# Nanobody substitutions at a mixed charged and nonpolar site on a Paenibacillus response regulator

A surface that mixes exposed aromatic and aliphatic groups with charges of both signs poses a double problem. A binder must cover the nonpolar groups while leaving each nearby charge either solvated or paired. The site considered here was of this kind and belonged to a response regulator from Paenibacillus, of which the sequence may represent a single domain.

Target sequence: MESKSMLYIGQDPINLQLVRYLLSKKFPHIKLIQVGSSDEAMSKLGEDSPALVLVDIQLPITEEYTIPDKLKQQADHESTPIWAVSGCVMEQDIIRAYRSGFDRYFTKPLHLLSFTHHLRRELDG

Starting nanobody: QLQLVESGGGLVQAGGSMRLSCAASRNTGGYVMGWHRQAPGKQRELVAKILVDIIKYADSVKGRFTISRDNTKNTVYLQMNSLKVEDTAVYYCAAEDIFTLETYWGQGTQVTVSS

Structure prediction before any mutation:
Amino acid sequence: MESKSMLYIGQDPINLQLVRYLLSKKFPHIKLIQVGSSDEAMSKLGEDSPALVLVDIQLPITEEYTIPDKLKQQADHESTPIWAVSGCVMEQDIIRAYRSGFDRYFTKPLHLLSFTHHLRRELDG
Amino acid sequence: QLQLVESGGGLVQAGGSMRLSCAASRNTGGYVMGWHRQAPGKQRELVAKILVDIIKYADSVKGRFTISRDNTKNTVYLQMNSLKVEDTAVYYCAAEDIFTLETYWGQGTQVTVSS
């Protein structure tokens, strides 16, 4: 059985450290793949089929908002869940992420109990 | 606490139509409202979801099913047309709070499509 992977697109060292710790403690069977950009992500998707894509959205108008459409255009990844993590907490930011094709939106700081609950349902369920 | 009650299920012949309703106990603003289904021996799967005017369908139902809502009645609908035997399942209404991500589920309504 191939190990599952999770693709993290972002460079925020605090969130990256939190996700790494969470996976090491609660999901040791999940390989974490980190990339810093949309272009790197697309290259990695040519090599791997992650069970989940997590995108760190740093700014309201960034290339990250195009990632769901890019993922959907690839047949191997059309149904792959894609989640957003952002410091923007307003309803309009959340709705914008859903409109761009994200499946879930988590505000920073990550609430680890809630985040873990959703990860388990997605990765182990 | 948000409560959801599904109705409208039953028996229908293939090629037929059926409309499901999901009544919420309060306003559904701020929730991703959706329909999921679970066929015997299979995992529950998303059918359709709606947030404001943002709608998403599972590939297997695109063009046949339409999700809509009536905010004055706190009700979400699933219009199912051109029904197939493989659409047979228990259909569940779901509401996911966009801020907390807590998800509330209805009890389900059976839809049976006969050939």

All structures and binding outcomes were computed predictions, and none was measured. Each candidate was made from the current lead and ranked against it. Residues are numbered sequentially along each chain, not by an antibody scheme.

## T103A

Thr103, in the binder's CDR3, had no steady contact with the target and was replaced by alanine. The substitution was predicted to be tolerated, and the starting design remained the lead. Ala103 made no steady contact either, suggesting that the threonine hydroxyl and methyl groups had contributed little.

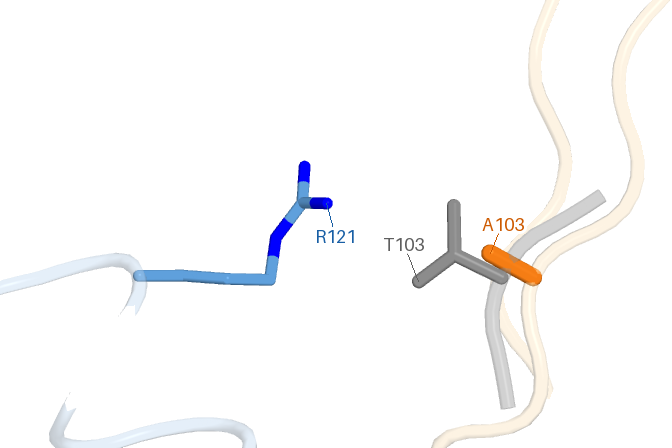
T103A is shown with target Arg121, with the old side chain in gray, the new one in orange and the target in blue. The close-ups each come from a single predicted structure, whose polar contacts are dashed; the discussion ignores those that don't recur across predictions.

## D53T

Threonine replaced the binder's CDR2 residue Asp53, which formed a salt bridge with target Arg99. This candidate was inferior by the score and was set aside. It could not be placed on the target with confidence, so its contacts were unknown. A neutral side chain probably could not make up for the lost charge pair.

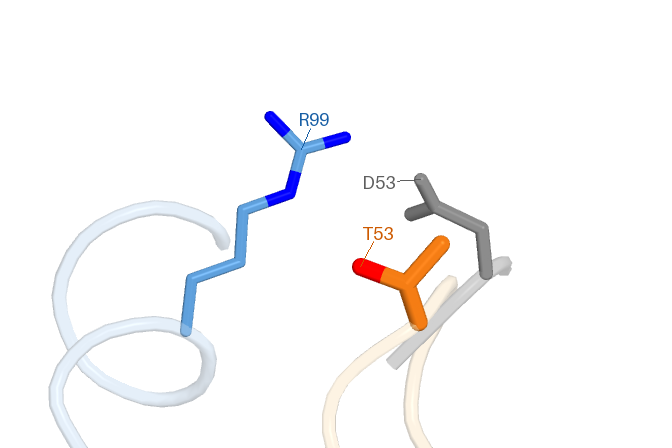
D53T is shown with target Arg99.

## I54T

The neighboring binder residue, Ile54, lay against target Tyr98 and Arg99. Changing it to threonine was predicted to impair binding, and the lead was kept. No reliable complex emerged. Threonine retains the branching of isoleucine but is smaller and more polar, so it may have covered the tyrosine ring and the aliphatic part of the arginine less well.

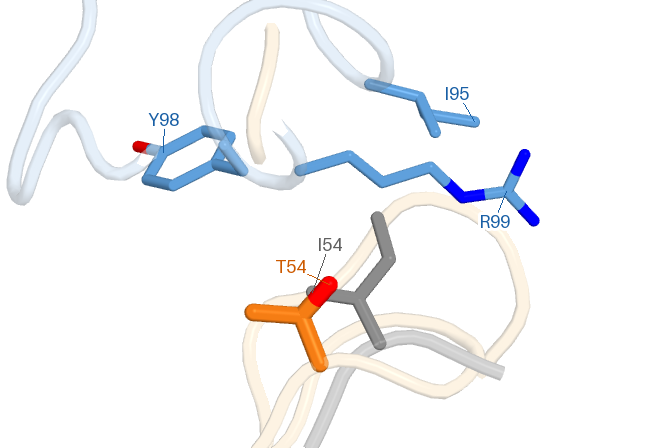
I54T is shown with target Ile95, Tyr98 and Arg99.

## I98F and T103W

This candidate placed two aromatic residues in CDR3. Phenylalanine replaced Ile98, which rested on target Glu91 and Ile94, and tryptophan replaced Thr103, which had no steady partner. The pair was predicted to be damaging and was dropped. The binding geometry became uncertain, and although either ring might have been too bulky, their effects could not be separated.

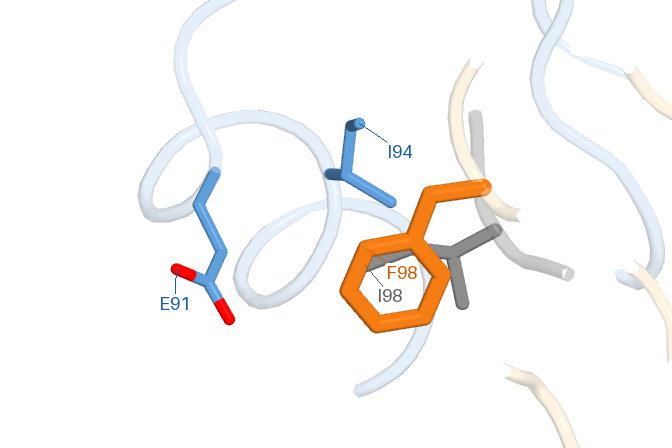
I98F is shown with target Glu91 and Ile94.

## D53Q and K56R

Binder Asp53, paired with target Arg99, became glutamine, while binder Lys56, paired with target Asp103, became arginine. The result was inferior to the current lead by the score and was not retained. Its position on the target was unresolved. Arginine preserved a charge whereas glutamine removed one, which made D53Q the likelier cause in light of D53T, but neither substitution was tested alone.

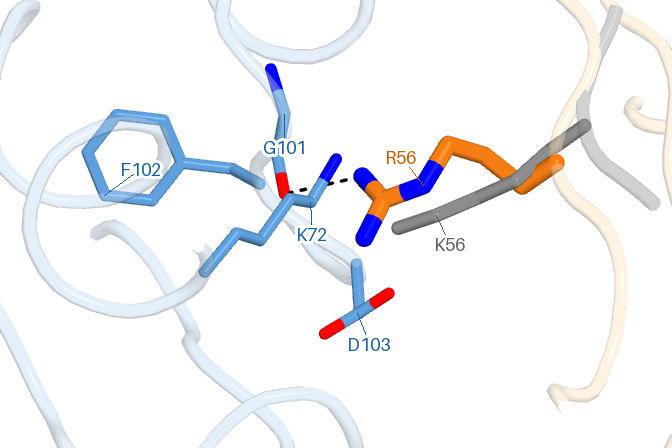
K56R is shown with target Lys72, Gly101, Phe102 and Asp103.

## D53Y and I54D

Tyrosine replaced binder Asp53, the partner of target Arg99, and aspartate replaced binder Ile54, which contacted target Tyr98 and Arg99. Together they were predicted to impair binding, leaving the lead unchanged. No dependable arrangement of the complex was obtained. Moving the acid along by one residue apparently did not compensate for disturbing both a salt bridge and a nonpolar contact.

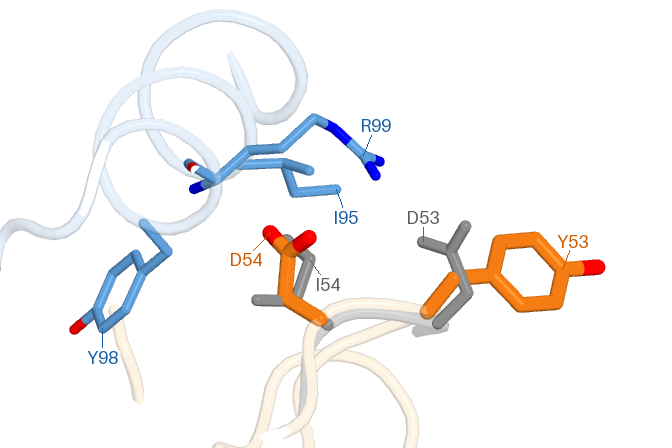
D53Y and I54D are overlaid on the lead's pose, with target Ile95, Tyr98 and Arg99.

## T103E

Binder Thr103, still without a steady target contact, was changed to glutamate. This substitution was predicted to be advantageous, and the candidate became the current lead. Glu103 formed salt bridges with target Arg104 and Arg121 and lay against target His118. Its length and negative charge probably let it engage a basic patch that neither threonine nor alanine could use.

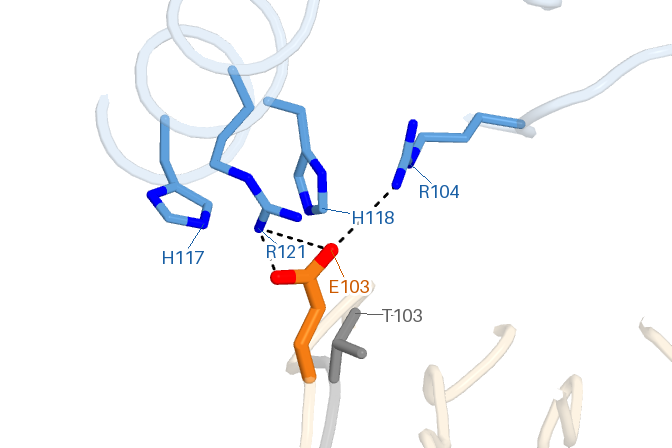
T103E is shown with target Arg104, His117, His118 and Arg121.

## E103L

Leucine took the place of binder Glu103, which bridged target Arg104 and Arg121 and contacted His118. By the score this candidate was inferior, so glutamate stayed. Leu103 only grazed target Arg121. Because leucine is roughly similar in size, the comparison pointed to the carboxylate as the useful feature.

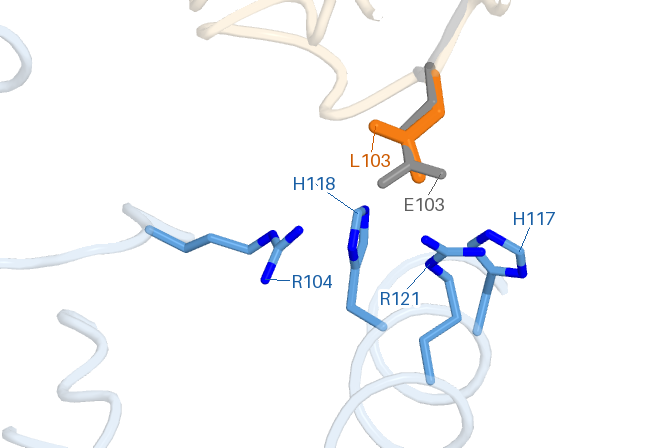
E103L is shown with target Arg104, His117, His118 and Arg121.

## I98L and L101A

Binder Ile98, which in the current lead contacted target Ile94, became leucine. Binder Leu101, which lay against target Phe106 and His118 and made a backbone hydrogen bond to the latter, became alanine. The combination was predicted to be tolerated but did not displace the lead.

Leu98 contacted target Glu91 and Ile94, and Ala101 kept the Phe106 contact and the backbone bond. Binder Phe99 and Thr100 gained backbone hydrogen bonds to target Thr107 and Ser114, respectively, and Thr100 also met target His111. However, binder Lys49 lost its salt bridge with target Asp103. These changes may have offset one another.

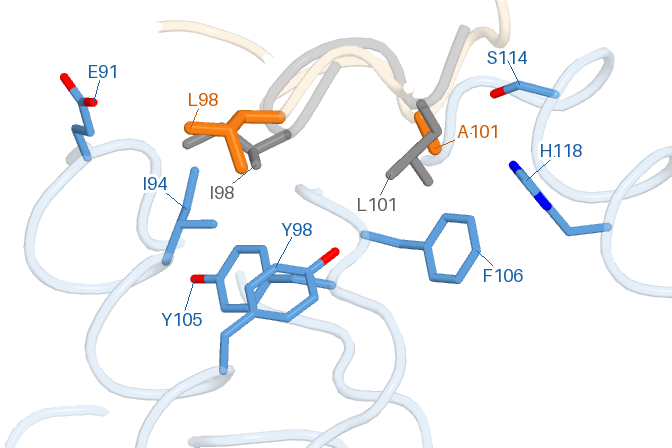
I98L and L101A are shown with target residues including Glu91, Ile94, Phe106 and His118.

## E103V

Valine was substituted for binder Glu103, the partner of target Arg104, His118 and Arg121. It was predicted to be severely damaging and was discarded. The complex could no longer be modelled with confidence. Valine, like leucine, cannot form salt bridges, and its short, β-branched shape may have suited the site still less, though no contacts were available to explain the larger loss.

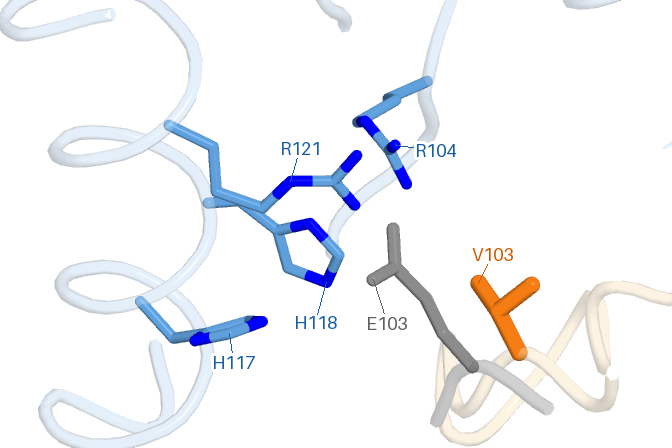
E103V is shown with target Arg104, His117, His118 and Arg121.

## I54F and E103N

Phenylalanine replaced binder Ile54, beside target Tyr98 and Arg99, and asparagine replaced binder Glu103, which paired with target Arg104 and Arg121. The candidate was far inferior by the score, and the lead stood. Its orientation on the target was uncertain. Loss of the charge and altered packing were both plausible causes, in unknown proportions.

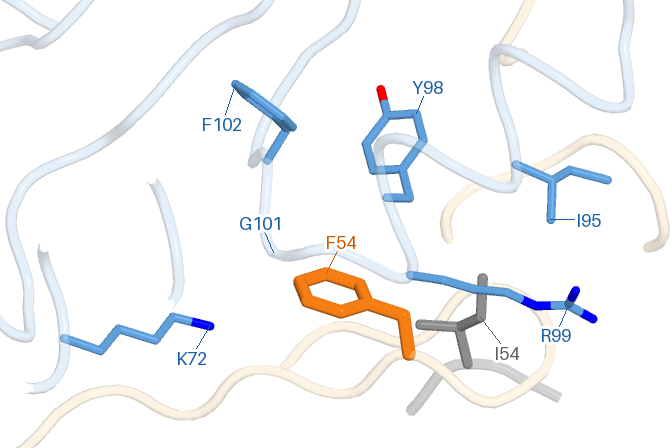
I54F is shown with target residues including Ile95, Tyr98, Arg99 and Phe102.

## K56Y and L101Y

Tyrosines replaced binder Lys56, which formed a salt bridge with target Asp103, and binder Leu101, which contacted target Phe106 and His118. This was predicted to impair binding greatly, and neither substitution was kept. No well-defined complex resulted. The first substitution removed a charge and the second might have crowded CDR3, but neither could be blamed individually.

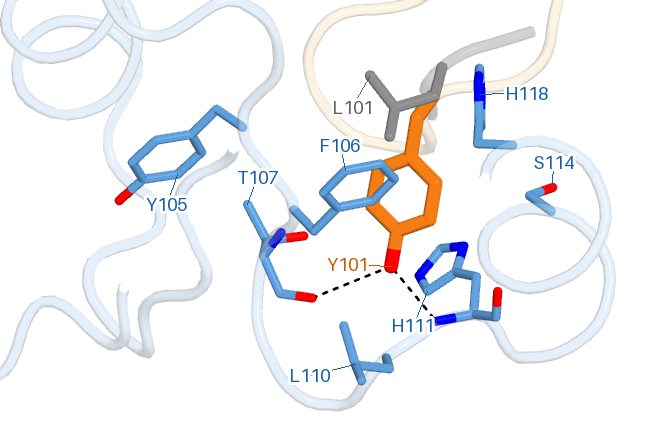
L101Y is shown with target residues including Tyr105, Phe106, Ser114 and His118.

## I54L

Binder Ile54, lying against target Tyr98 and Arg99, was exchanged for its isomer leucine. The exchange was predicted to be strongly damaging, and isoleucine was retained. There was no trustworthy model from which to read contacts. With size and hydrophobicity nearly unchanged, the result suggested that side-chain shape mattered here.

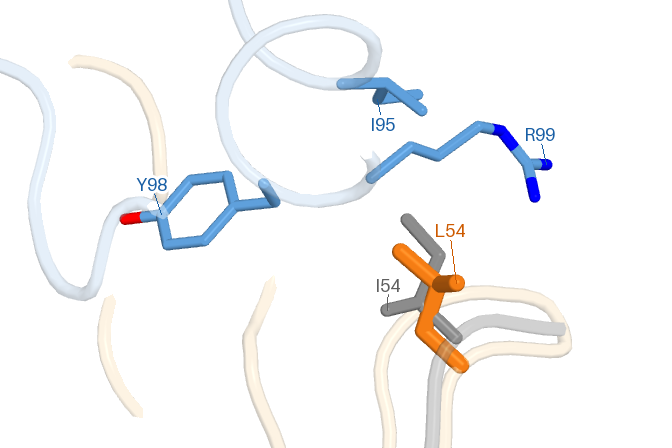
I54L is shown with target Ile95, Tyr98 and Arg99.

## V52R

Arginine replaced the binder's CDR2 residue Val52, which only brushed target Ile95. The substitution was predicted to improve binding greatly and joined T103E in the current lead. Arg52 packed against target Ile95 and formed a salt bridge with target Glu91. Arginine probably suited both features of this helix, with its methylene groups covering the isoleucine and its charged tip reaching the acid.

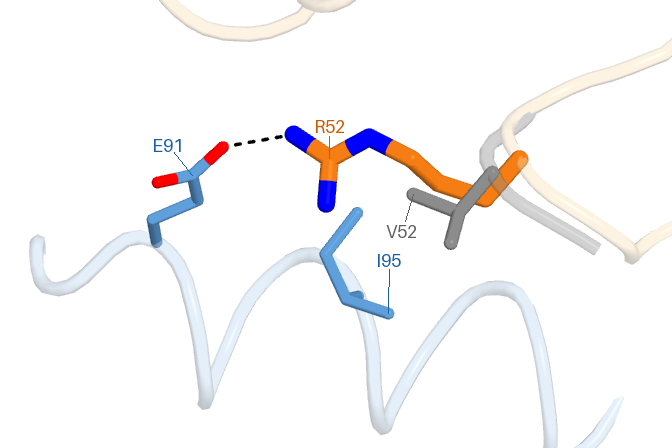
V52R is shown with target Glu91 and Ile95.

## F99N

The binder's CDR3 residue Phe99, which rested on target Glu91 and Ile94, became asparagine. The candidate was inferior by the score and was not carried forward. Asn99 kept only a marginal contact with target Ile94, presumably because a small amide could not cover the surface that the ring had occupied.

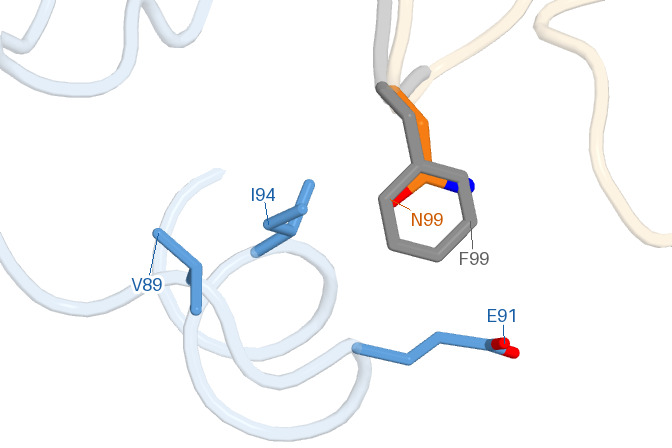
F99N is shown with target Val89, Glu91 and Ile94.

## M33V and L101N

Valine replaced Met33, a CDR1 residue with no steady target contact. Asparagine replaced binder Leu101, which touched target Phe106 and His118 and made a backbone hydrogen bond to His118. The candidate was superior by the score, and both substitutions entered the lead.

Asn101 kept the Phe106 contact and the backbone bond and added a hydrogen bond to the backbone of target Tyr105. Val33 had no steady partner, and binder Glu96 lost its packing against target Arg104, although their salt bridge persisted. An amide bonding to the target's strand offered a plausible explanation, but an indirect effect of M33V could not be excluded.

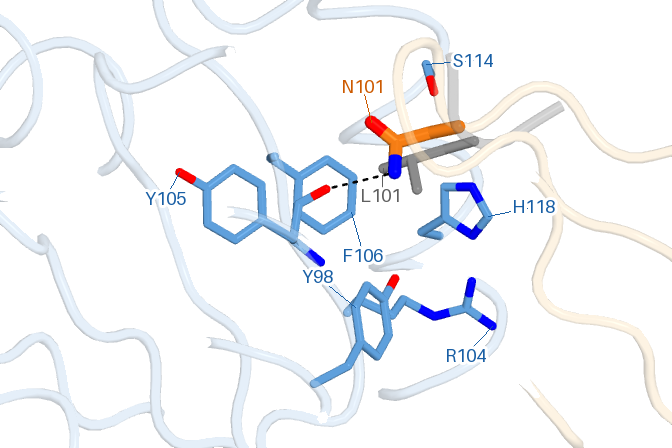
L101N is shown with target residues including Arg104, Tyr105, Phe106 and His118.

## I54W

Tryptophan replaced binder Ile54 at its contact with target Tyr98 and Arg99. It was predicted to impair binding, so the lead was unchanged. Trp54 kept both contacts and hydrogen-bonded to the Tyr98 backbone, while binder Phe99 gained a backbone bond to target Thr107. These contacts did not explain the decline, which was nevertheless consistent with a preference for the shape of isoleucine.

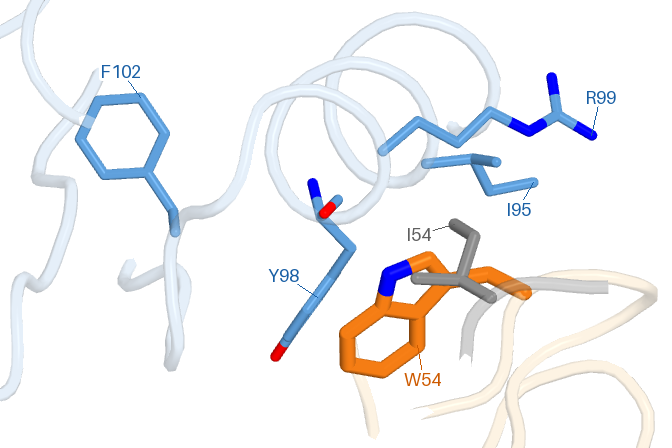
I54W is shown with target Ile95, Tyr98, Arg99 and Phe102.

## The design carrying M33V, V52R, L101N and T103E

The highest-ranked design carried these four substitutions. It was far superior to the starting nanobody by the score, and its interface was predicted with confidence.

Final nanobody: QLQLVESGGGLVQAGGSMRLSCAASRNTGGYVVGWHRQAPGKQRELVAKILRDIIKYADSVKGRFTISRDNTKNTVYLQMNSLKVEDTAVYYCAAEDIFTNEEYWGQGTQVTVSS

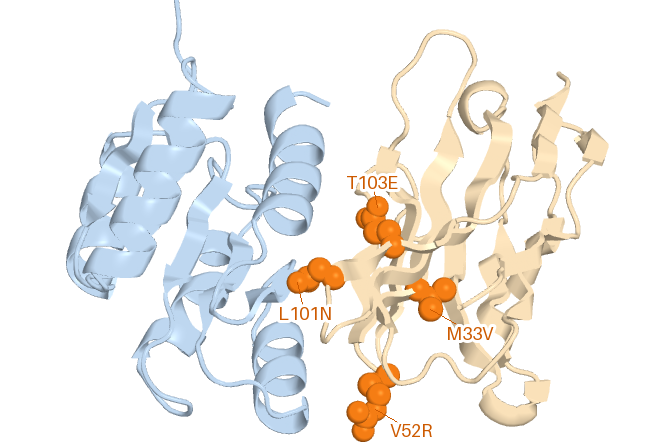
The whole final complex is shown with the target in pale blue, the binder in pale orange and the side chains that differ from the start as orange spheres.

The predictions favored a nonpolar center accompanied by complementary charges. Binder Val32, Leu51 and Ile54 covered target Tyr98, while binder Ile98 and Phe99 covered target Ile94. Among the binder's basic residues, Arg52 paired with target Glu91, and Lys49 and Lys56 with target Asp103. Among its acids, Asp53 paired with target Arg99, Glu96 with target Arg104, and Glu103 with target Arg121. In the final model Glu103 also hydrogen-bonded to target His117 and lay against His118, but no longer bridged to Arg104.

Single substitutions gave the clearest guidance for the binder: the predictions favored a long basic side chain at position 52, acids at 53 and 103, isoleucine at 54 and a large nonpolar group at 99. Asparagine at 101, able to bond to the target backbone, was favored in combination with valine at 33. The predictions disfavored neutralizing either tested acid, trading Phe99 for a small polar residue and reshaping Ile54, even to leucine. Aromatic residues at 98 and 101 appeared only in inferior double substitutions, so the case against them was less certain.